Researcher: The target is a transglutaminase-like domain-containing protein, possibly a single domain of it: MTFVRYHVRHETLYQYDQVVGESHHLLRLTPRALPWQKNLEHHLAISPEPSARRSFLDCFGNQITKIHFTADHEYLEIISEFWVELRKRPKPSAAAAKISWETVRDSLRYSADRKFSSDHLQATAFRFVSTNVPIDSQYAAYAREAFLPGRPLVEAADALMRMIHRDFHFDATATETSTPVEQAFKARRGVCQDFSHIMIACLRSVGLAARYMSGYILTHPPEGKERLVGADATHAWVAVFVPDFGWLELDPTNALRPDLEHITLGWGRDFSDTTPMRGVLLGGGDHEPEIAVTVVPEEEFASLYSDGETYLEEISP

The starting design is a 66-residue minibinder: MITARELRRRIDASDPPFRDEHGNSITAEEALRDFGGPDFEIDDDFDLDDLDEDFLDFLLDFLFGR

Backbone model:
Amino acid sequence: MTFVRYHVRHETLYQYDQVVGESHHLLRLTPRALPWQKNLEHHLAISPEPSARRSFLDCFGNQITKIHFTADHEYLEIISEFWVELRKRPKPSAAAAKISWETVRDSLRYSADRKFSSDHLQATAFRFVSTNVPIDSQYAAYAREAFLPGRPLVEAADALMRMIHRDFHFDATATETSTPVEQAFKARRGVCQDFSHIMIACLRSVGLAARYMSGYILTHPPEGKERLVGADATHAWVAVFVPDFGWLELDPTNALRPDLEHITLGWGRDFSDTTPMRGVLLGGGDHEPEIAVTVVPEEEFASLYSDGETYLEEISP
Amino acid sequence: MITARELRRRIDASDPPFRDEHGNSITAEEALRDFGGPDFEIDDDFDLDDLDEDFLDFLLDFLFGR
């Protein structure tokens, strides 16, 4: 088998305490197409119907859907739904895997002084401070154990990923979306967003190009239990630029290389470029969205979607 | 025609009743950062024509009064 196929359903429901009179929203819910990821169908359903809806690409190539409401509304429901085929991600060639991290660092630093390929120019944009990712000597110092003199970048990045997995404790109660990277780094606690930001901070602080990857991850039910609707999650991970290969993906939360269980939604400099939903609203009061993500392997979809015995019981009376 | 410097001054002086997708109050600058574009920065060189027209109209209604 050369590929796996999943159905993805991502539901977001706002039930506003007060009427919303006018609002603007940006949705980053359209999955990227990649050589190893083919999106077969994507449907983005929005209720109530917005006054205006249009799409465009951001500077990273992510599709953004902008919606505008000018009529009063008391709720907003957004459902993103698609089939996706995943193939194995490519691996660096033996030659690319041997390039020292210093050689890569130096090539990126001097790229601005030469005629450059599109790939190198794009990579240099991911070397700098971004909204959620600082550059500082404390991150470089942490990374030093992985980034030994002369070490191949691929090996150093893998070692850094494993260090973060080893040294940081997953704790959904320790941080919030707005928690600064420095605070999560000091606490040695966080979630996939924090660990991805920390790894990117480390990579950029030693002069490398790294980007924030956003998407979905397949979860596995406990042994002997059925898959549950809404039990999957959005996820975040990292990519580092490797010359003559491209973007090497690494998941510091799980200490593995993303492959057949990671579905890419988009990427940017940090979380602020990949936020699934941003809004500016007049009204709405206090509101808390309900979010459910379901990632279903193709072979399990029929039992969840078209369970004929359940539907036949409803039809019989 | 409004300049980038004048827009920045108005933003600094404003307090529109904007909320984000979580119901938190946000400033005009925060709203513009999110809806101005991925590389948008308020400086002397930014081009107002790069902003989303509907959002800019919405923002200007609050910054210049109705």

Where does it sit?

Modeller: Mainly across the target's strands, where hydrophobic Leu26, Val280 and Leu282 lie among His24, His68 and charged Glu22, Arg54, Lys66 and Arg278. Every structure and binding outcome here is computed, not measured.

Researcher: The first step is the binder substitution F35A. Which way does binding move?

Modeller: Sharply downward, in the prediction. Phe35, in the binder's second helix, rests against target His24, His25, Leu26, Gly279 and Val280. Alanine probably leaves that patch unfilled, and the binder can no longer be placed reliably.

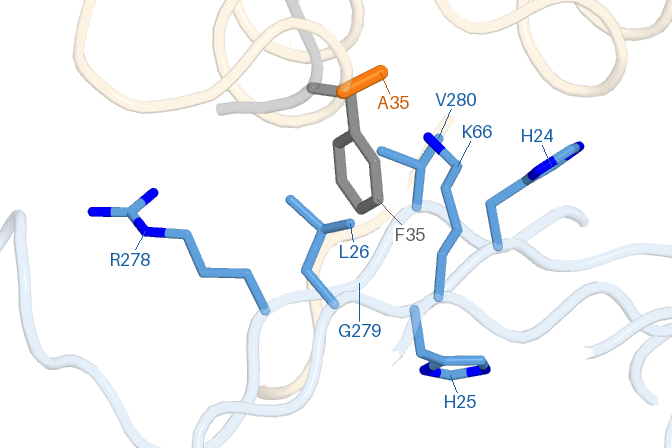
F35A is shown with the old side chain gray, the new one orange, and target residues, including His24, Leu26 and Val280, blue. In every panel, a dashed line is a polar contact in that particular model; only those that persist from model to model count as bonds in the text.

Researcher: Would dropping F35M mean missing a better binder?

Modeller: Yes, it is predicted to bind better and becomes the working design. Methionine keeps target His24, Leu26 and Val280, gives up His25 and Gly279, and reaches Lys66. Binder Phe58 loses target Val280, but a flexible hydrophobic chain may fit here better than a rigid ring.

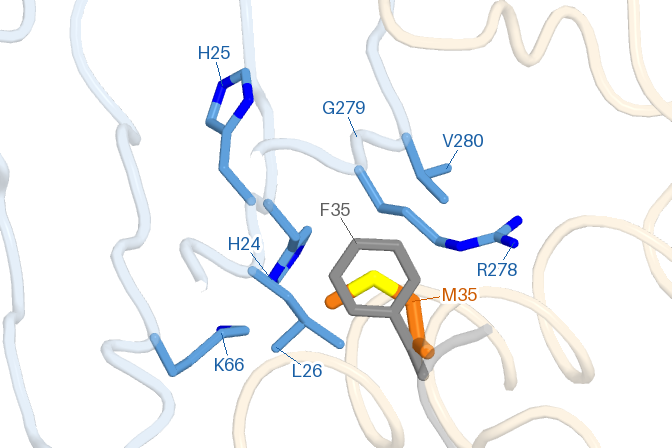
F35M is shown with target His24, Leu26, Lys66 and Val280.

Researcher: Frankly, is D61R bad news for binding?

Modeller: No, the prediction is neutral. Asp61, in the binder's third helix, has no stable partner, while arginine forms a salt bridge with target Glu22. Surface ion pairs often add little, which may apply here. Asp61 stays.

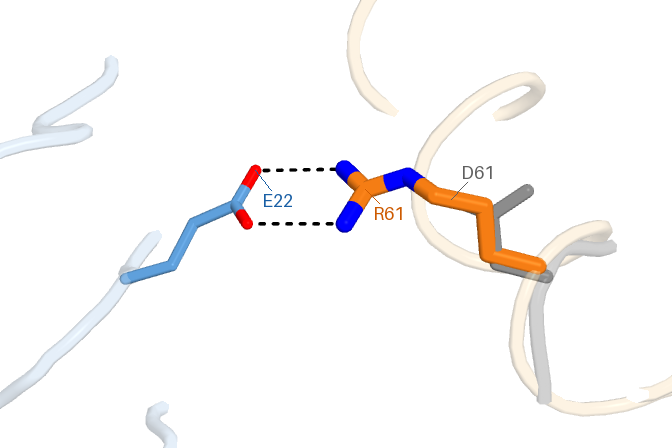
D61R is shown with target Glu22.

Researcher: In which direction does D54S take binding?

Modeller: Downward: modelled binding deteriorates. Asp54, also in the third helix, pairs with target Arg54 and lies against His68. Serine instead hydrogen-bonds to target Lys66, and binder His22 loses its bond to target Glu288. This basic patch seems to prefer a negative charge.

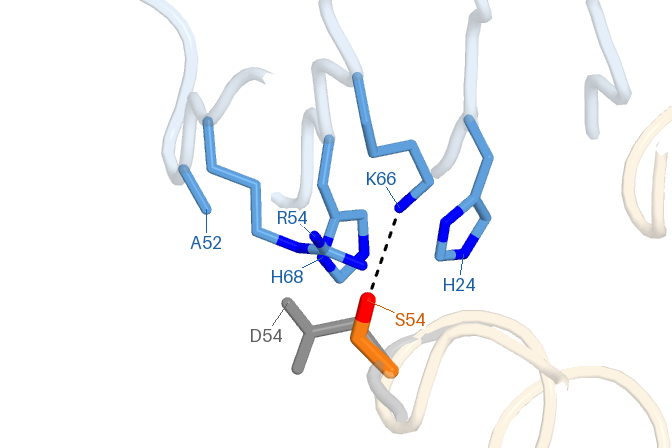
D54S is shown with target Arg54, Lys66 and His68.

Researcher: Would I miss an improvement by skipping H22F?

Modeller: No, predicted binding is about the same, so His22 stays. This binder loop position trades a hydrogen bond with target Glu288 for packing against Pro289, perhaps an even exchange.

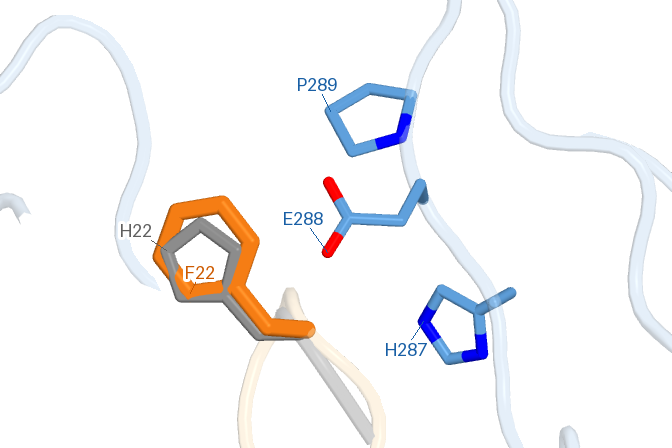
H22F is shown with target Glu288 and Pro289.

Researcher: Does D52F hurt?

Modeller: Yes, predicted binding suffers badly. The binder's loop residue Asp52 forms salt bridges with target Arg54 and Lys66. Phenylalanine finds no lasting contact, the binder shifts, and its Met35 and Phe62 lose target Lys66 and Leu282, respectively. The charge pairing probably anchors the pose.

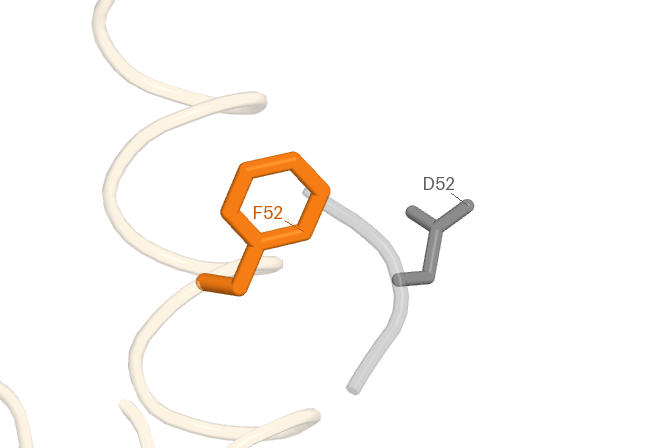
D52F is shown with the old binder laid onto the new pose.

Researcher: Which way does P17R go?

Modeller: Steeply downward, as modelled. At this binder loop position, proline and arginine both just graze target Leu281 and Leu282. Binder Glu21 gains a backbone hydrogen bond to target Tyr14, while binder Phe62 loses Leu282. Proline's rigidity may matter more than its contacts.

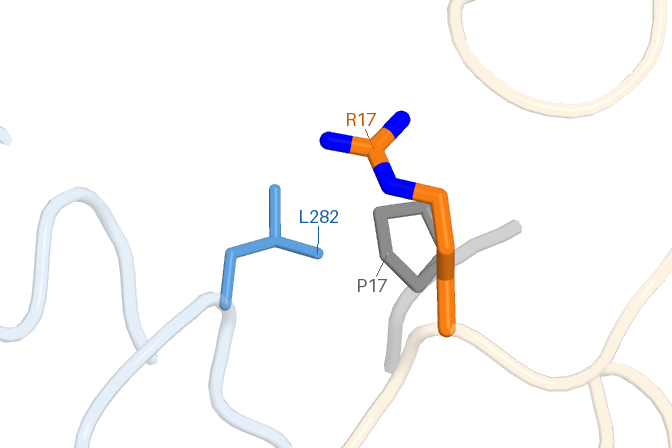
P17R is shown with target Leu282.

Researcher: If I drop I26A, do I lose a better binder?

Modeller: No, expected binding falls greatly. The binder's loop residue Ile26 only brushes target Val280, yet alanine leaves no dependable pose. That light contact hardly explains it; isoleucine may support the binder's own fold.

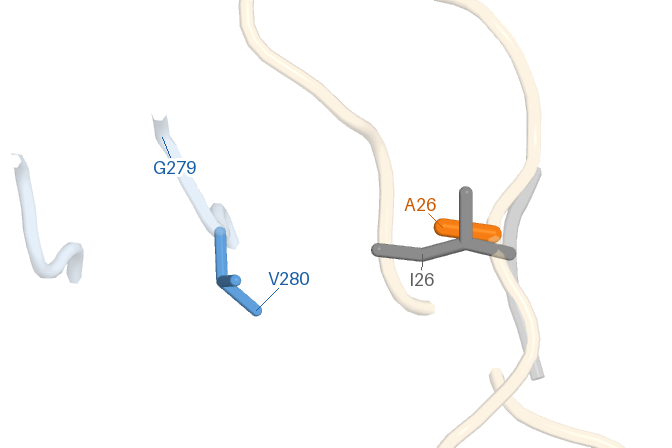
I26A is shown with target Gly279 and Val280.

Researcher: Is R19Y bad news?

Modeller: No, it is predicted to be neutral, and Arg19 stays. Tyrosine at this binder loop position loses the salt bridge to target Asp286 but keeps the backbone-to-backbone hydrogen bond with Leu281. That bond needs no particular side chain, which may explain the tolerance.

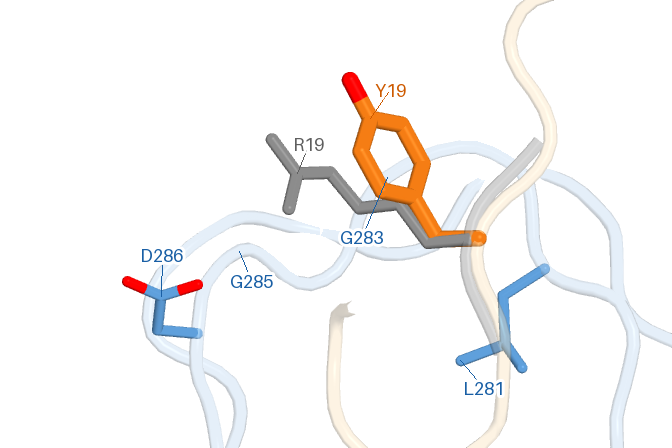
R19Y is shown with target Leu281 and Asp286.

Researcher: What is the direction for P17I?

Modeller: Downward: computed binding deteriorates greatly. Isoleucine skims target Leu281 and Leu282 as proline does, but binder His22 and Met35 lose target Glu288 and Lys66, respectively. Hydrophobic bulk apparently cannot replace the ring that restrains the backbone.

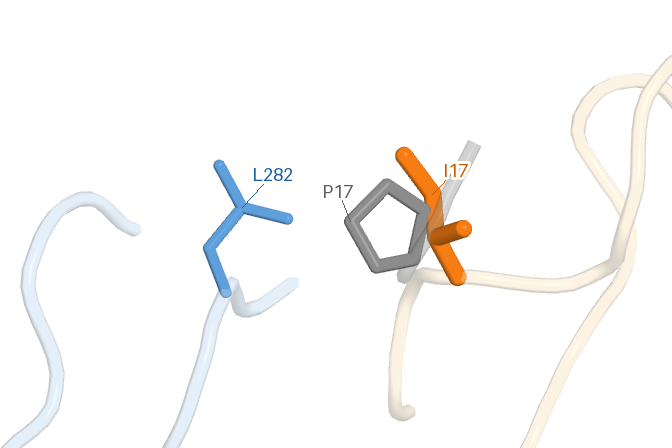
P17I is shown with target Leu282.

Researcher: Would leaving out D34V cost me an improvement?

Modeller: Yes, it is predicted to bind better and joins F35M in the working design. Asp34, in the binder's second helix, forms a salt bridge with target Arg278. Valine instead nestles against Arg278, Gly279 and Val280. The added nonpolar packing plausibly outweighs losing both that bridge and binder His22's bond to target Glu288.

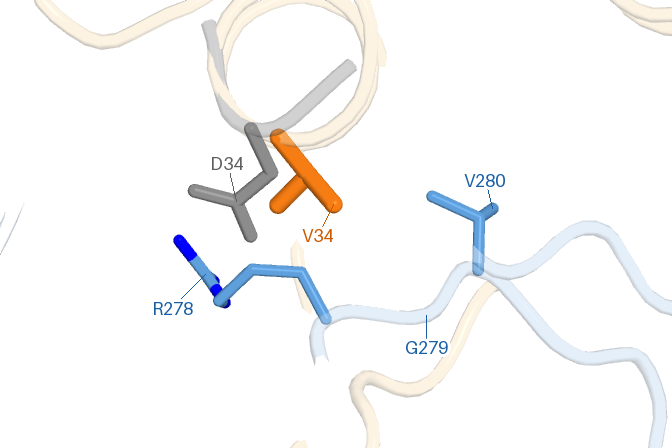
D34V is shown with target Arg278, Gly279 and Val280.

Researcher: With Val34 in place, is D54S harmful?

Modeller: Yes, modelled binding suffers severely. Asp54 now rests on target His68, whereas serine makes only glancing contact with Ala52, Lys66 and His68. Binder Glu21 and His22 gain contacts, but Met35 loses target Leu26, Lys66 and Val280, suggesting that aspartate helps keep the methionine seated.

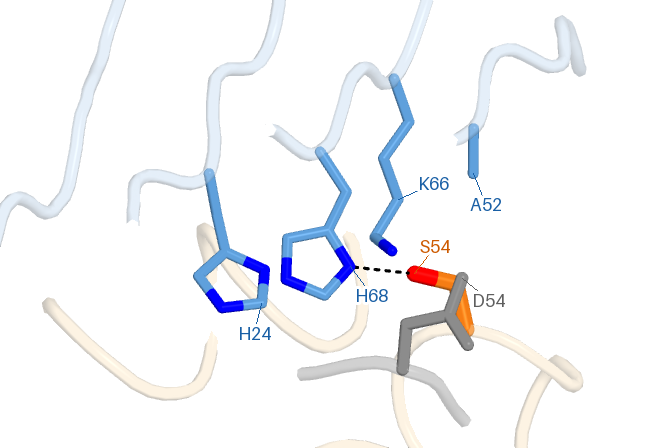
D54S is shown with target Ala52, Lys66 and His68.

Researcher: Where does P17A take binding?

Modeller: Downward, in the prediction. Alanine keeps the faint contact with target Leu282 but not Leu281, while binder Glu21 gains target Met277. Charged, bulky and small replacements all trail proline, which points to loop shape.

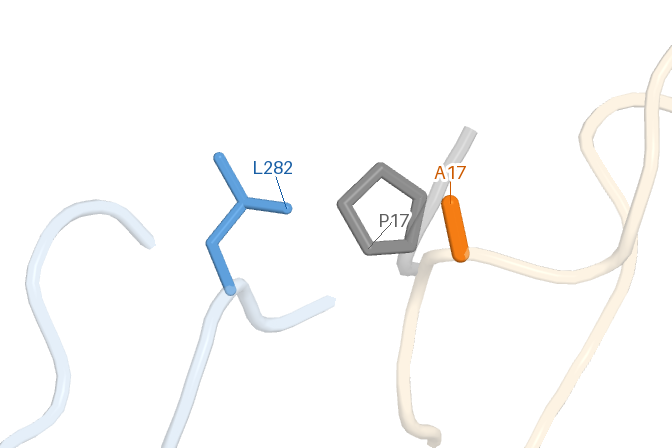
P17A is shown with target Leu282.

Researcher: Would skipping D15P mean missing a gain?

Modeller: No, predicted binding declines steeply. Neither residue at this binder loop position holds a target contact, and binder Pro38 even gains target Thr131, so contacts don't explain it. Proline may force an unsuitable backbone shape here.

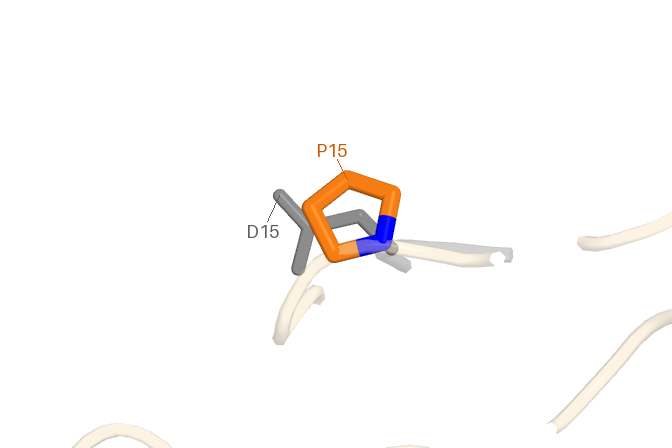
D15P is shown in close-up on the binder.

Researcher: Does binding suffer with S14N?

Modeller: No, the computed outcome is about the same. Neither serine nor asparagine at this loop position steadily engages the target, and the binder keeps Ser14.

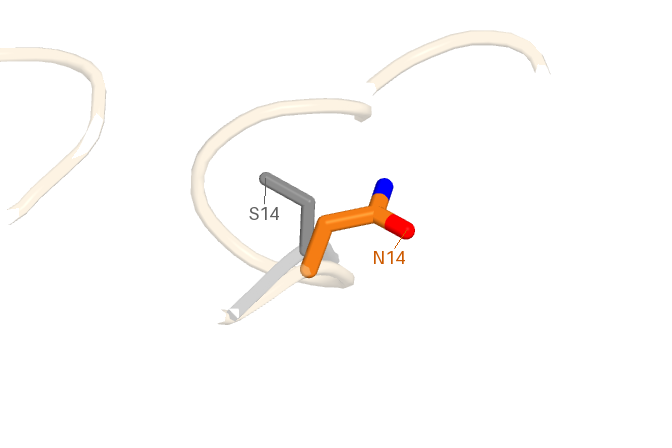
S14N is shown in close-up on the binder.

Researcher: Which way does G23T move it?

Modeller: Far downward, as predicted. The binder's loop residue Gly23 lightly touches target Gly285 and His287; threonine loses both, and the pose changes. Binder Asp20 takes over target Arg278 from Glu21, which now meets target Tyr14 and Tyr16, while binder Met35 loses target Leu26. The loop may need a bend that glycine allows and branched threonine resists.

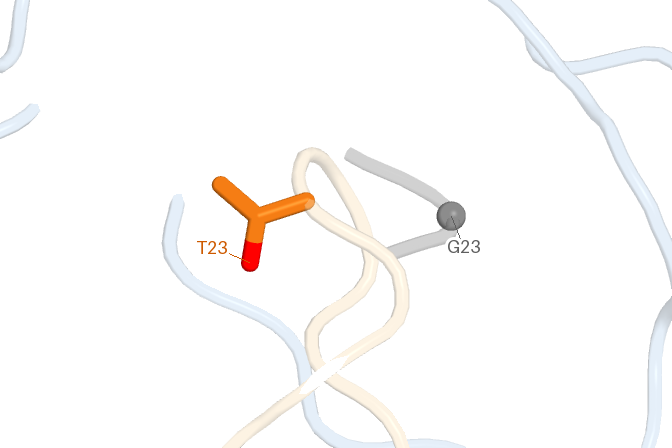
G23T is shown with the old binder laid onto the new pose.

Researcher: Would dropping D54T lose a better binder?

Modeller: No, expected binding declines sharply. Threonine scarcely reaches target His68, where aspartate packs, and binder Met35 loses target Leu26. As with serine, a neutral hydroxyl seems a poor substitute for a carboxylate beside basic residues.

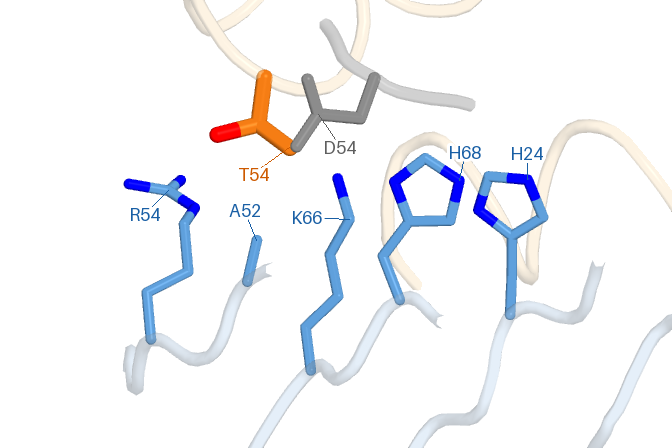
D54T is shown with target Arg54, Lys66 and His68.

Researcher: Which design is best overall?

Modeller: The one carrying D34V and F35M, with a confidently modelled interface and far better predicted binding than the start: MITARELRRRIDASDPPFRDEHGNSITAEEALRVMGGPDFEIDDDFDLDDLDEDFLDFLLDFLFGR

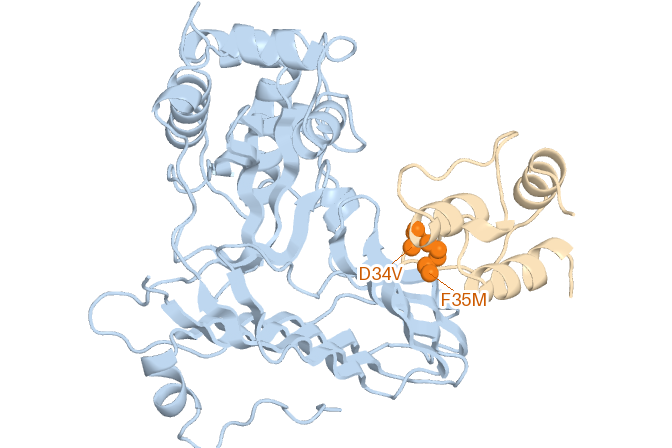
The final complex is shown with the target pale blue, the binder pale orange, and the substituted Val34 and Met35 as orange spheres.

Researcher: So what does this target want from a binder?

Modeller: The predictions favor hydrophobic cover over target His24, Leu26, Val280 and Leu282. On the binder, that means valine over aspartate at 34 and methionine over phenylalanine at 35. Binder Phe18, Ala31, Phe55, Phe58 and Phe62 complete the cover, though no step tests them.

They also favor aspartates at binder positions 52 and 54, facing target Arg54, Lys66 and His68. Binder Arg19's backbone bonds to target Leu281, and the untested binder Glu21 and Asp39 pair with target Arg278 and Arg269, respectively.

In the binder, the predictions argue against alanine at 26 or 35, removing the charge at 52 or 54, replacing Pro17 or Gly23, and putting proline at 15. Several of those positions hardly meet the target, so preserving the binder's shape appears to matter alongside its contacts.